Biochemist: The target is a HEAT repeat domain-containing protein from Streptomyces: MRAVERLVTIALSDESHPVRESALHATCAAATHHELPYRVVEPLAVAADDFEPVLLDYVLGILAATHDPAALPVVERFLRHPHPEVRRVAAEEVRELRRSRESARPTAGGSPDVRRICSA
The starting design is a 71-residue minibinder: QDEYDEEFYREAAKEFFETRDFDLDDLSDEEKKELFELGYEVFGPDGAPEFFERLSKLSKKKRKRFVKALL

Predicted starting complex, target first:
Amino acid sequence: MRAVERLVTIALSDESHPVRESALHATCAAATHHELPYRVVEPLAVAADDFEPVLLDYVLGILAATHDPAALPVVERFLRHPHPEVRRVAAEEVRELRRSRESARPTAGGSPDVRRICSA
Amino acid sequence: QDEYDEEFYREAAKEFFETRDFDLDDLSDEEKKELFELGYEVFGPDGAPEFFERLSKLSKKKRKRFVKALL
């Protein structure tokens, strides 16, 4: 968990776009390999409006990968985003989160492919 | 078996980075070992290679800053 917290901090604070993108990509990989608690990635949700569309796509995927019901209202906000790619990703992640809620018992290790979650 | 496991991971890390031609010479041997172990622990066998490849495409200054913040 500490490594993921450091990745989230890098994604929020580094001055370099490629470094921030790399940190978000790595966070997606971690979310696919481990089921991350929402609290670990929640700072990304709090700052979601500050990310440009390419980075925001990663953030939406990371939040959804937690399968936490708290992610749903955050991702739903972006269904009306002005950028069409953000709307497409938000819609996909909303469907994923609603599917998880219907299951009530997500299968451990059943996280989606990192490539699917983190498509830019 | 335990001795082999420790040395095996050290050798695996060296072989992995050399075989894939990752330009990580700006990192110390200790940083490379820590990064290899962390990568597999946090990202798994599927995620770790992708992470290292993306890291190798960063400039050396950016890579060093990223690794320092991560480790």
Where do they meet?

Structural biologist: On a mostly helical target surface. L7, I10, V19 and several alanines form a nonpolar patch, bordered by R6, D14, E15, E21 and histidines. The binder covers it mainly with helices 2, 3 and 4. Both the structures and the binding effects are predictions and may be mistaken.

Biochemist: Take the starting design as the parent, to be replaced whenever a mutant beats it. How would you describe predicted binding with L70F and L71E?

Structural biologist: Greatly impaired. At the end of helix 4, F70 still touches target A3 and L7 but loses the backbone hydrogen bond to target R6, while E71 keeps its own. The ring may fit poorly, though either change could be responsible.

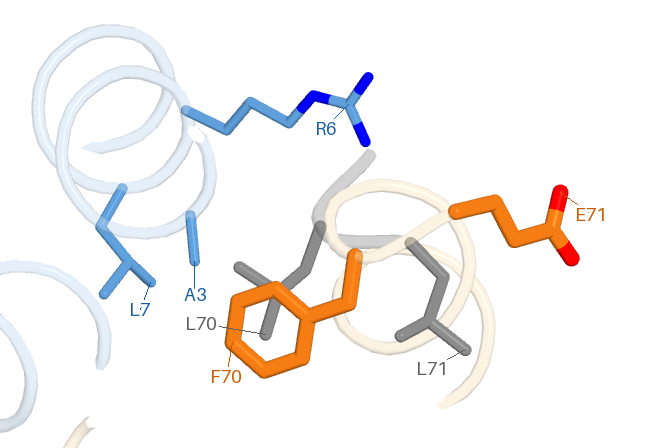
L70F and L71E beside target A3, R6 and L7, with old side chains gray, new ones orange and target residues blue. Each close-up shows one of several predicted models, with close polar atoms joined by dashes; the text goes by what most predictions agree on, which may be fewer bonds.

Biochemist: Is the V42A, K62E mutant predicted to bind worse than the parent?

Structural biologist: No, better, and it becomes the parent. A42 in helix 2 keeps valine's backbone hydrogen bond to target H34. E62 in helix 4 lies against target S16 and V19, as lysine does, and adds a hydrogen bond to S16. Binder R54 also gains one to target Y58. These bonds may help, but neither change is tested alone.

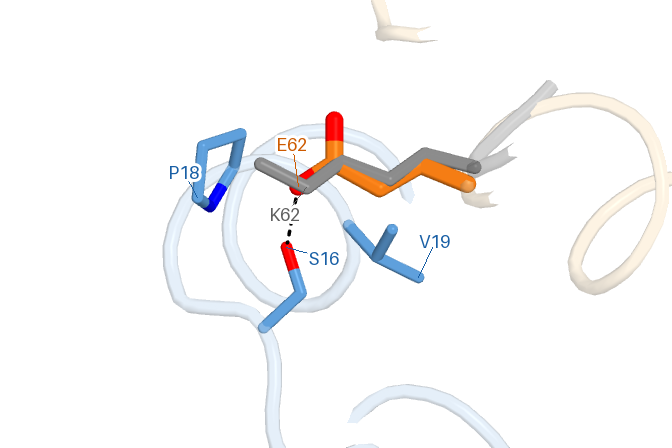
K62E beside target S16, P18 and V19.

Biochemist: Do F43Q and R54Q reduce predicted affinity?

Structural biologist: Yes, sharply. F43 in helix 2 covers target L7, A26, A29 and A30, whereas polar glutamine reaches only A29. R54 in helix 3 forms a salt bridge with target E21 besides its bond to Y58; neutral Q54 loses both and only grazes target S22 and H25.

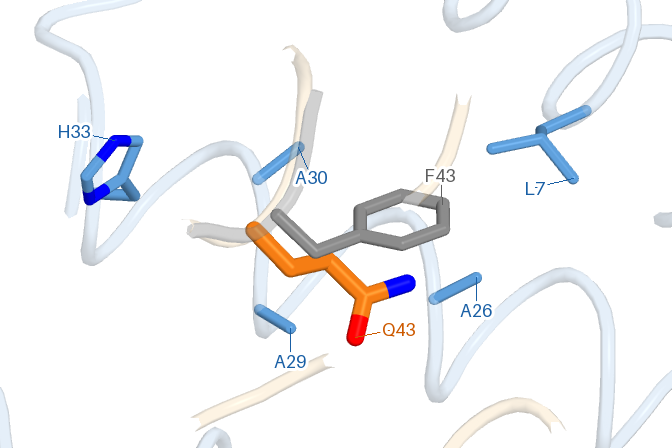
F43Q beside target L7, A26, A29, A30 and H33.

Biochemist: What is the predicted effect of L38Y with D46Q?

Structural biologist: Impaired binding. Y38 in helix 2 keeps leucine's contact with target A3 and adds a hydrogen bond to its backbone. Position 46 in helix 3 goes from no lasting contact to brushing target R115. These contacts don't explain the decline.

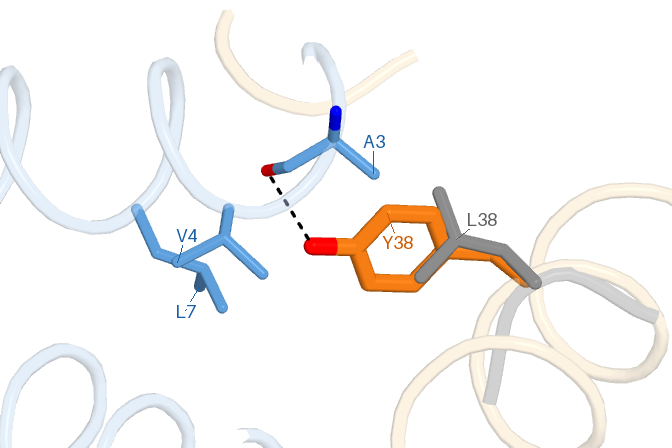
L38Y beside target A3, V4 and L7.

Biochemist: Is the F43Y, E62R mutant expected to bind worse?

Structural biologist: Yes, far worse, and it cannot be placed reliably on the target. Tyrosine brings a hydroxyl to a nonpolar patch, and arginine reverses the charge of the residue bonded to target S16. Either might disrupt binding.

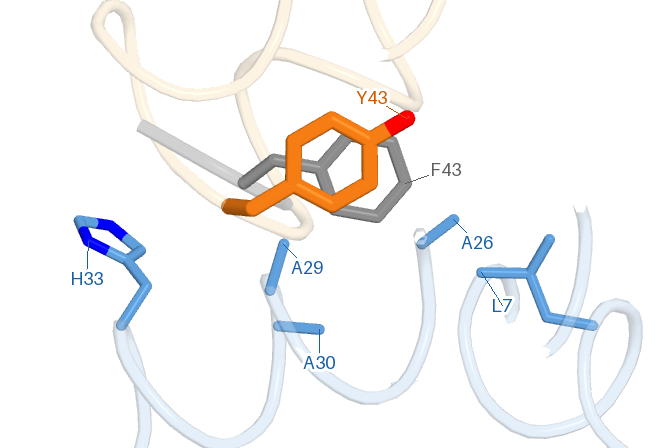
F43Y with target L7, A26, A29, A30 and H33.

Biochemist: Do F43L and E50T lower predicted affinity?

Structural biologist: No, they raise it, giving a new parent. L43 gives up target L7 but still covers A26, A29 and A30. T50 in helix 3 touches target H25, as glutamate does, and binder R54 picks up target S22. Leucine plausibly suits the alanine patch, though removing the charge at 50 could also matter.

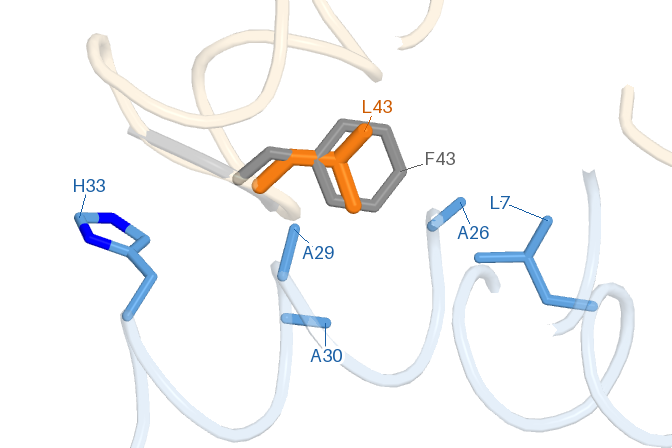
F43L beside target L7, A26, A29, A30 and H33.

Biochemist: Describe the modelled outcome of L38N with R54T.

Structural biologist: Impaired binding. N38 loses leucine's contact with target A3. T54 hydrogen-bonds to target S22 but gives up E21, H25 and Y58, presumably because it lacks arginine's reach and charge.

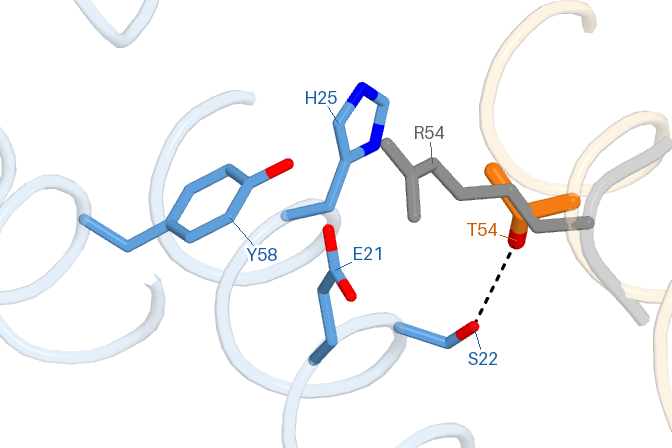
R54T beside target E21, S22, H25 and Y58.

Biochemist: Is the L58A, L70Y mutant a worse binder in the model?

Structural biologist: Yes, much worse. Binder L58, in a loop, rests against target P18 and V19, and alanine reaches neither. Y70 spreads beyond target L7 to A3, R6 and I10, but binder E62 and F66 lose contacts. The larger ring may displace helix 4.

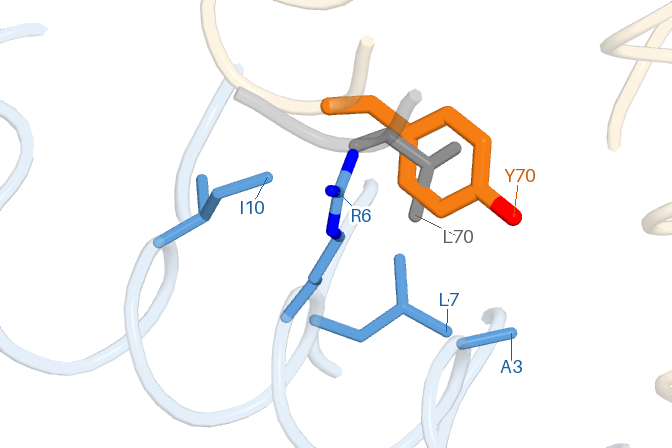
L70Y beside target A3, R6, L7 and I10.

Biochemist: Do F51M and L58V reduce computed affinity?

Structural biologist: No, it stays about level, so the parent stands. M51 in helix 3 preserves phenylalanine's contact with target A26. V58 only skims target P18 and S22, suggesting that leucine's fuller contact is not essential.

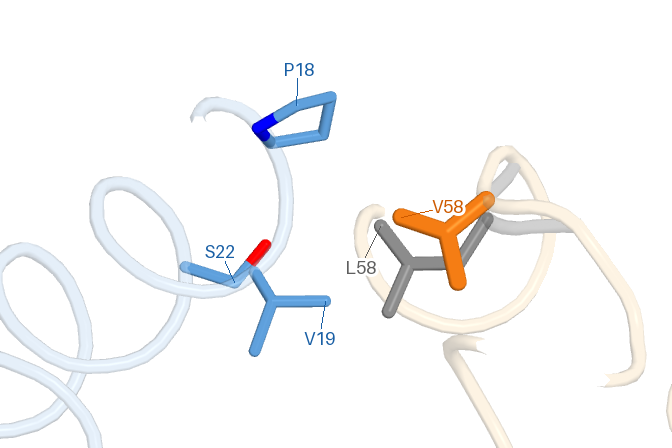
L58V beside target P18, V19 and S22.

Biochemist: How does predicted binding respond to L70Y with L71K?

Structural biologist: It is greatly impaired. Y70 keeps the backbone bond to target R6 but trades L7 for A3 and R6. K71 loses its backbone bond to R6, perhaps through repulsion between positive charges. L58 is intact here, which adds to the suspicion about a ring at 70.

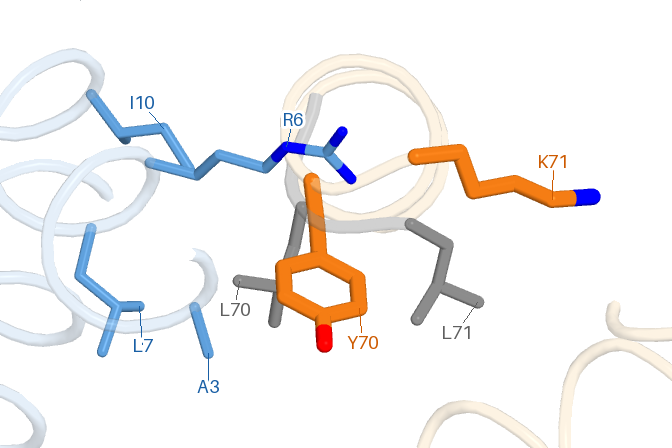
L70Y and L71K beside target A3, R6, L7 and I10.

Biochemist: Is the D5S, F66L mutant predicted to be worse?

Structural biologist: No, roughly equivalent, and the parent stays. Position 5, in a loop, has no persistent target contact either way. F66 in helix 4 spans target L7, I10, V19, S22 and A23, while leucine retains only I10. The contacts don't explain why that costs so little.

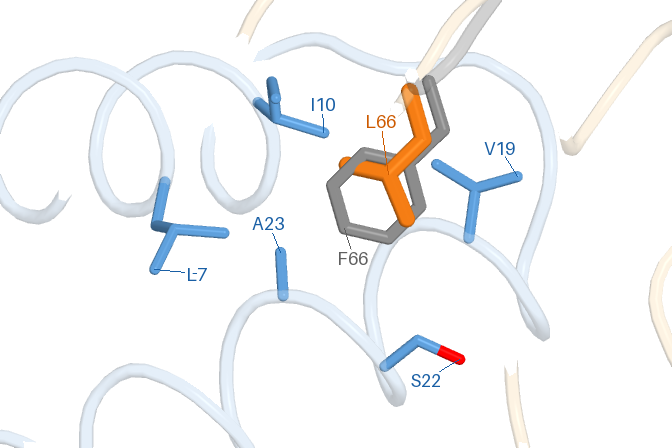
F66L beside target L7, I10, V19, S22 and A23.

Biochemist: Do R54S and R65K reduce expected affinity?

Structural biologist: Yes. S54 bonds to target S22 but loses E21, H25 and Y58, as threonine does. In helix 4, R65 forms salt bridges with target D14 and E15, whereas lysine keeps only D14. The lost charge pairs are a likely cause.

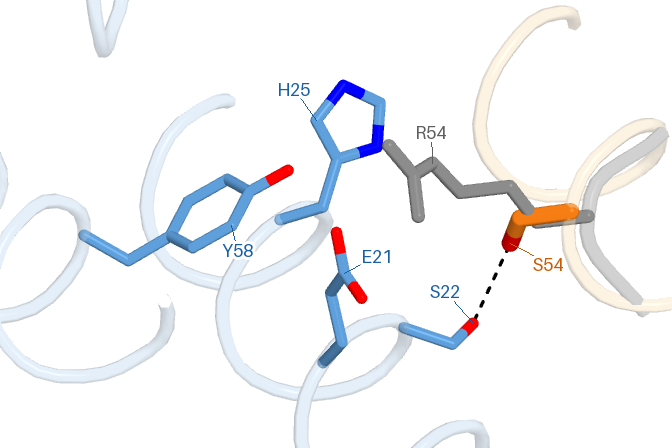
R54S beside target E21, S22, H25 and Y58.

Biochemist: Characterise predicted binding with E62Y and R65Y.

Structural biologist: Impaired. Y62 still touches target S16 and V19, but without the hydrogen bond. Y65 lies against target E15 and V19 and forms no salt bridges. Rings seem a poor substitute for charged groups along this polar loop.

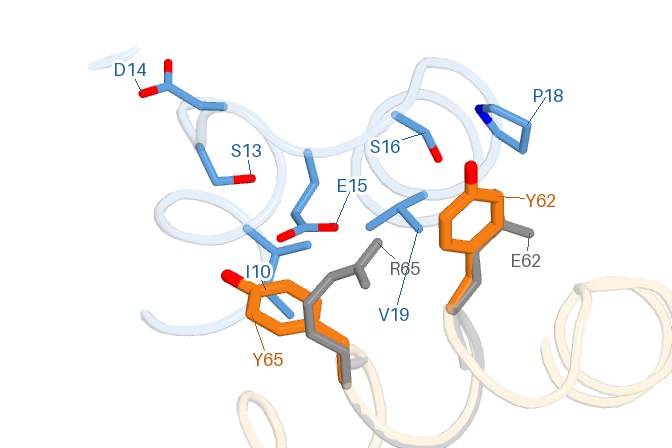
R65Y and E62Y beside target D14, E15, S16 and V19.

Biochemist: Is the E41L, G44Q mutant expected to be a worse binder?

Structural biologist: Yes, by a wide margin. L41 in helix 2 keeps the backbone bond to target H34, and Q44 contacts target H33 more fully than glycine does. The contacts leave the drop unexplained; perhaps the loop at 44 needs glycine's flexibility.

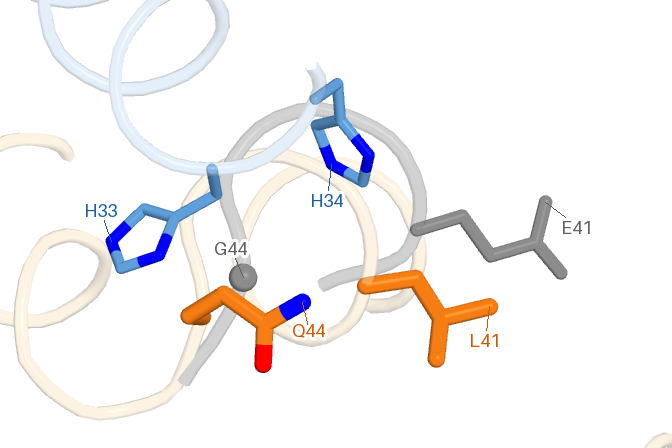
E41L and G44Q beside target H33 and H34.

Biochemist: Do A42Q and F66L lower modelled affinity?

Structural biologist: No, they leave it about as it is, and neither is kept. Q42 retains the bond to target H34, which uses the binder's backbone. L66 again holds only target I10, further suggesting that this ring is dispensable.

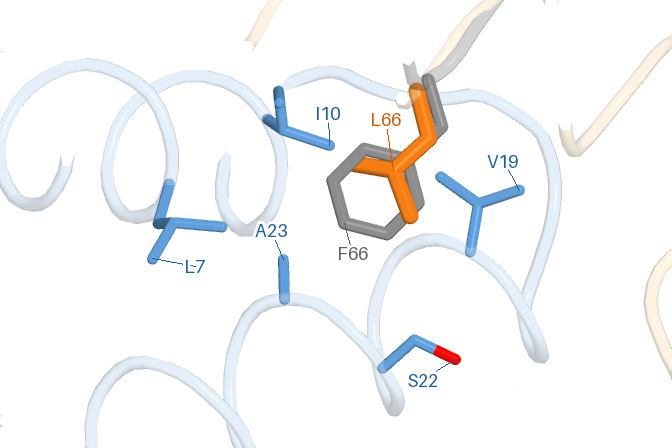
F66L with target L7, I10, V19, S22 and A23.

Biochemist: What is the predicted outcome of F8E with A48V?

Structural biologist: Improved binding, so both are kept. Neither position 8 in helix 1 nor 48 in helix 3 holds a target contact, before or after. Binder R54 lies more closely against target E21, while binder L43 and T50 lose target A29 and H25, respectively. Any benefit is probably indirect.

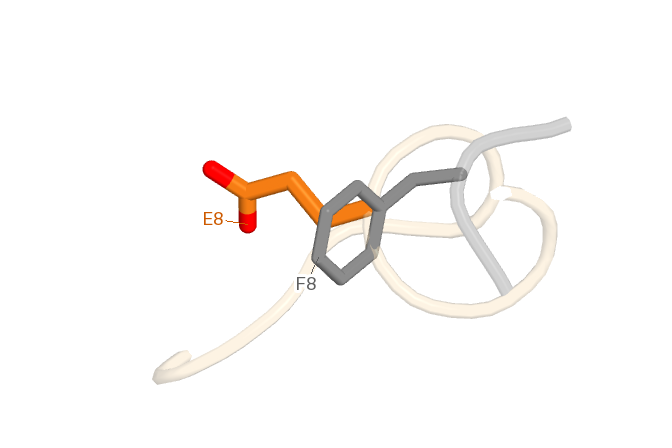
F8E, with the old binder laid onto the new pose and no target residue close enough to draw.

Biochemist: Which design is best overall?

Structural biologist: That last mutant, with F8E, V42A, F43L, A48V, E50T and K62E. It has a confidently modelled interface and is predicted to bind far better than the start.
Its sequence is: QDEYDEEEYREAAKEFFETRDFDLDDLSDEEKKELFELGYEALGPDGVPTFFERLSKLSKKERKRFVKALL

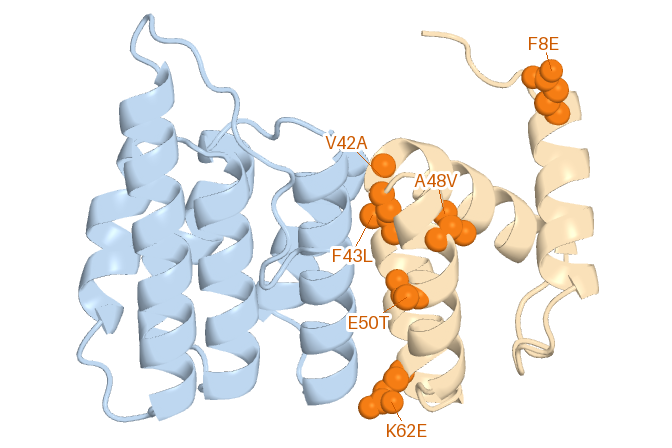
The whole final complex, with the target pale blue, the binder pale orange and side chains that differ from the start as orange spheres.

Biochemist: What does this target want from a binder?

Structural biologist: Every change comes paired, so single-position preferences are inferences. The predictions favor nonpolar side chains on the nonpolar patch: leucine at binder 43 over target A26 and A30, at 38 against A3, and at 70 against L7. Binder 51, 58 and 66 tolerate the other nonpolar residues methionine, valine and leucine, respectively.

Around the edge, they favor binder R54 for target E21 and Y58, R65 for target D14 and E15, and E62 for target S16. Binder 41, 42, 70 and 71 supply backbone hydrogen bonds to target H34 and R6.

They argue against rings at binder 70, polar groups at 43, short neutral residues at 54, charges at 71, and replacing E41 and G44 together. Extra contact alone does not ensure better predicted binding.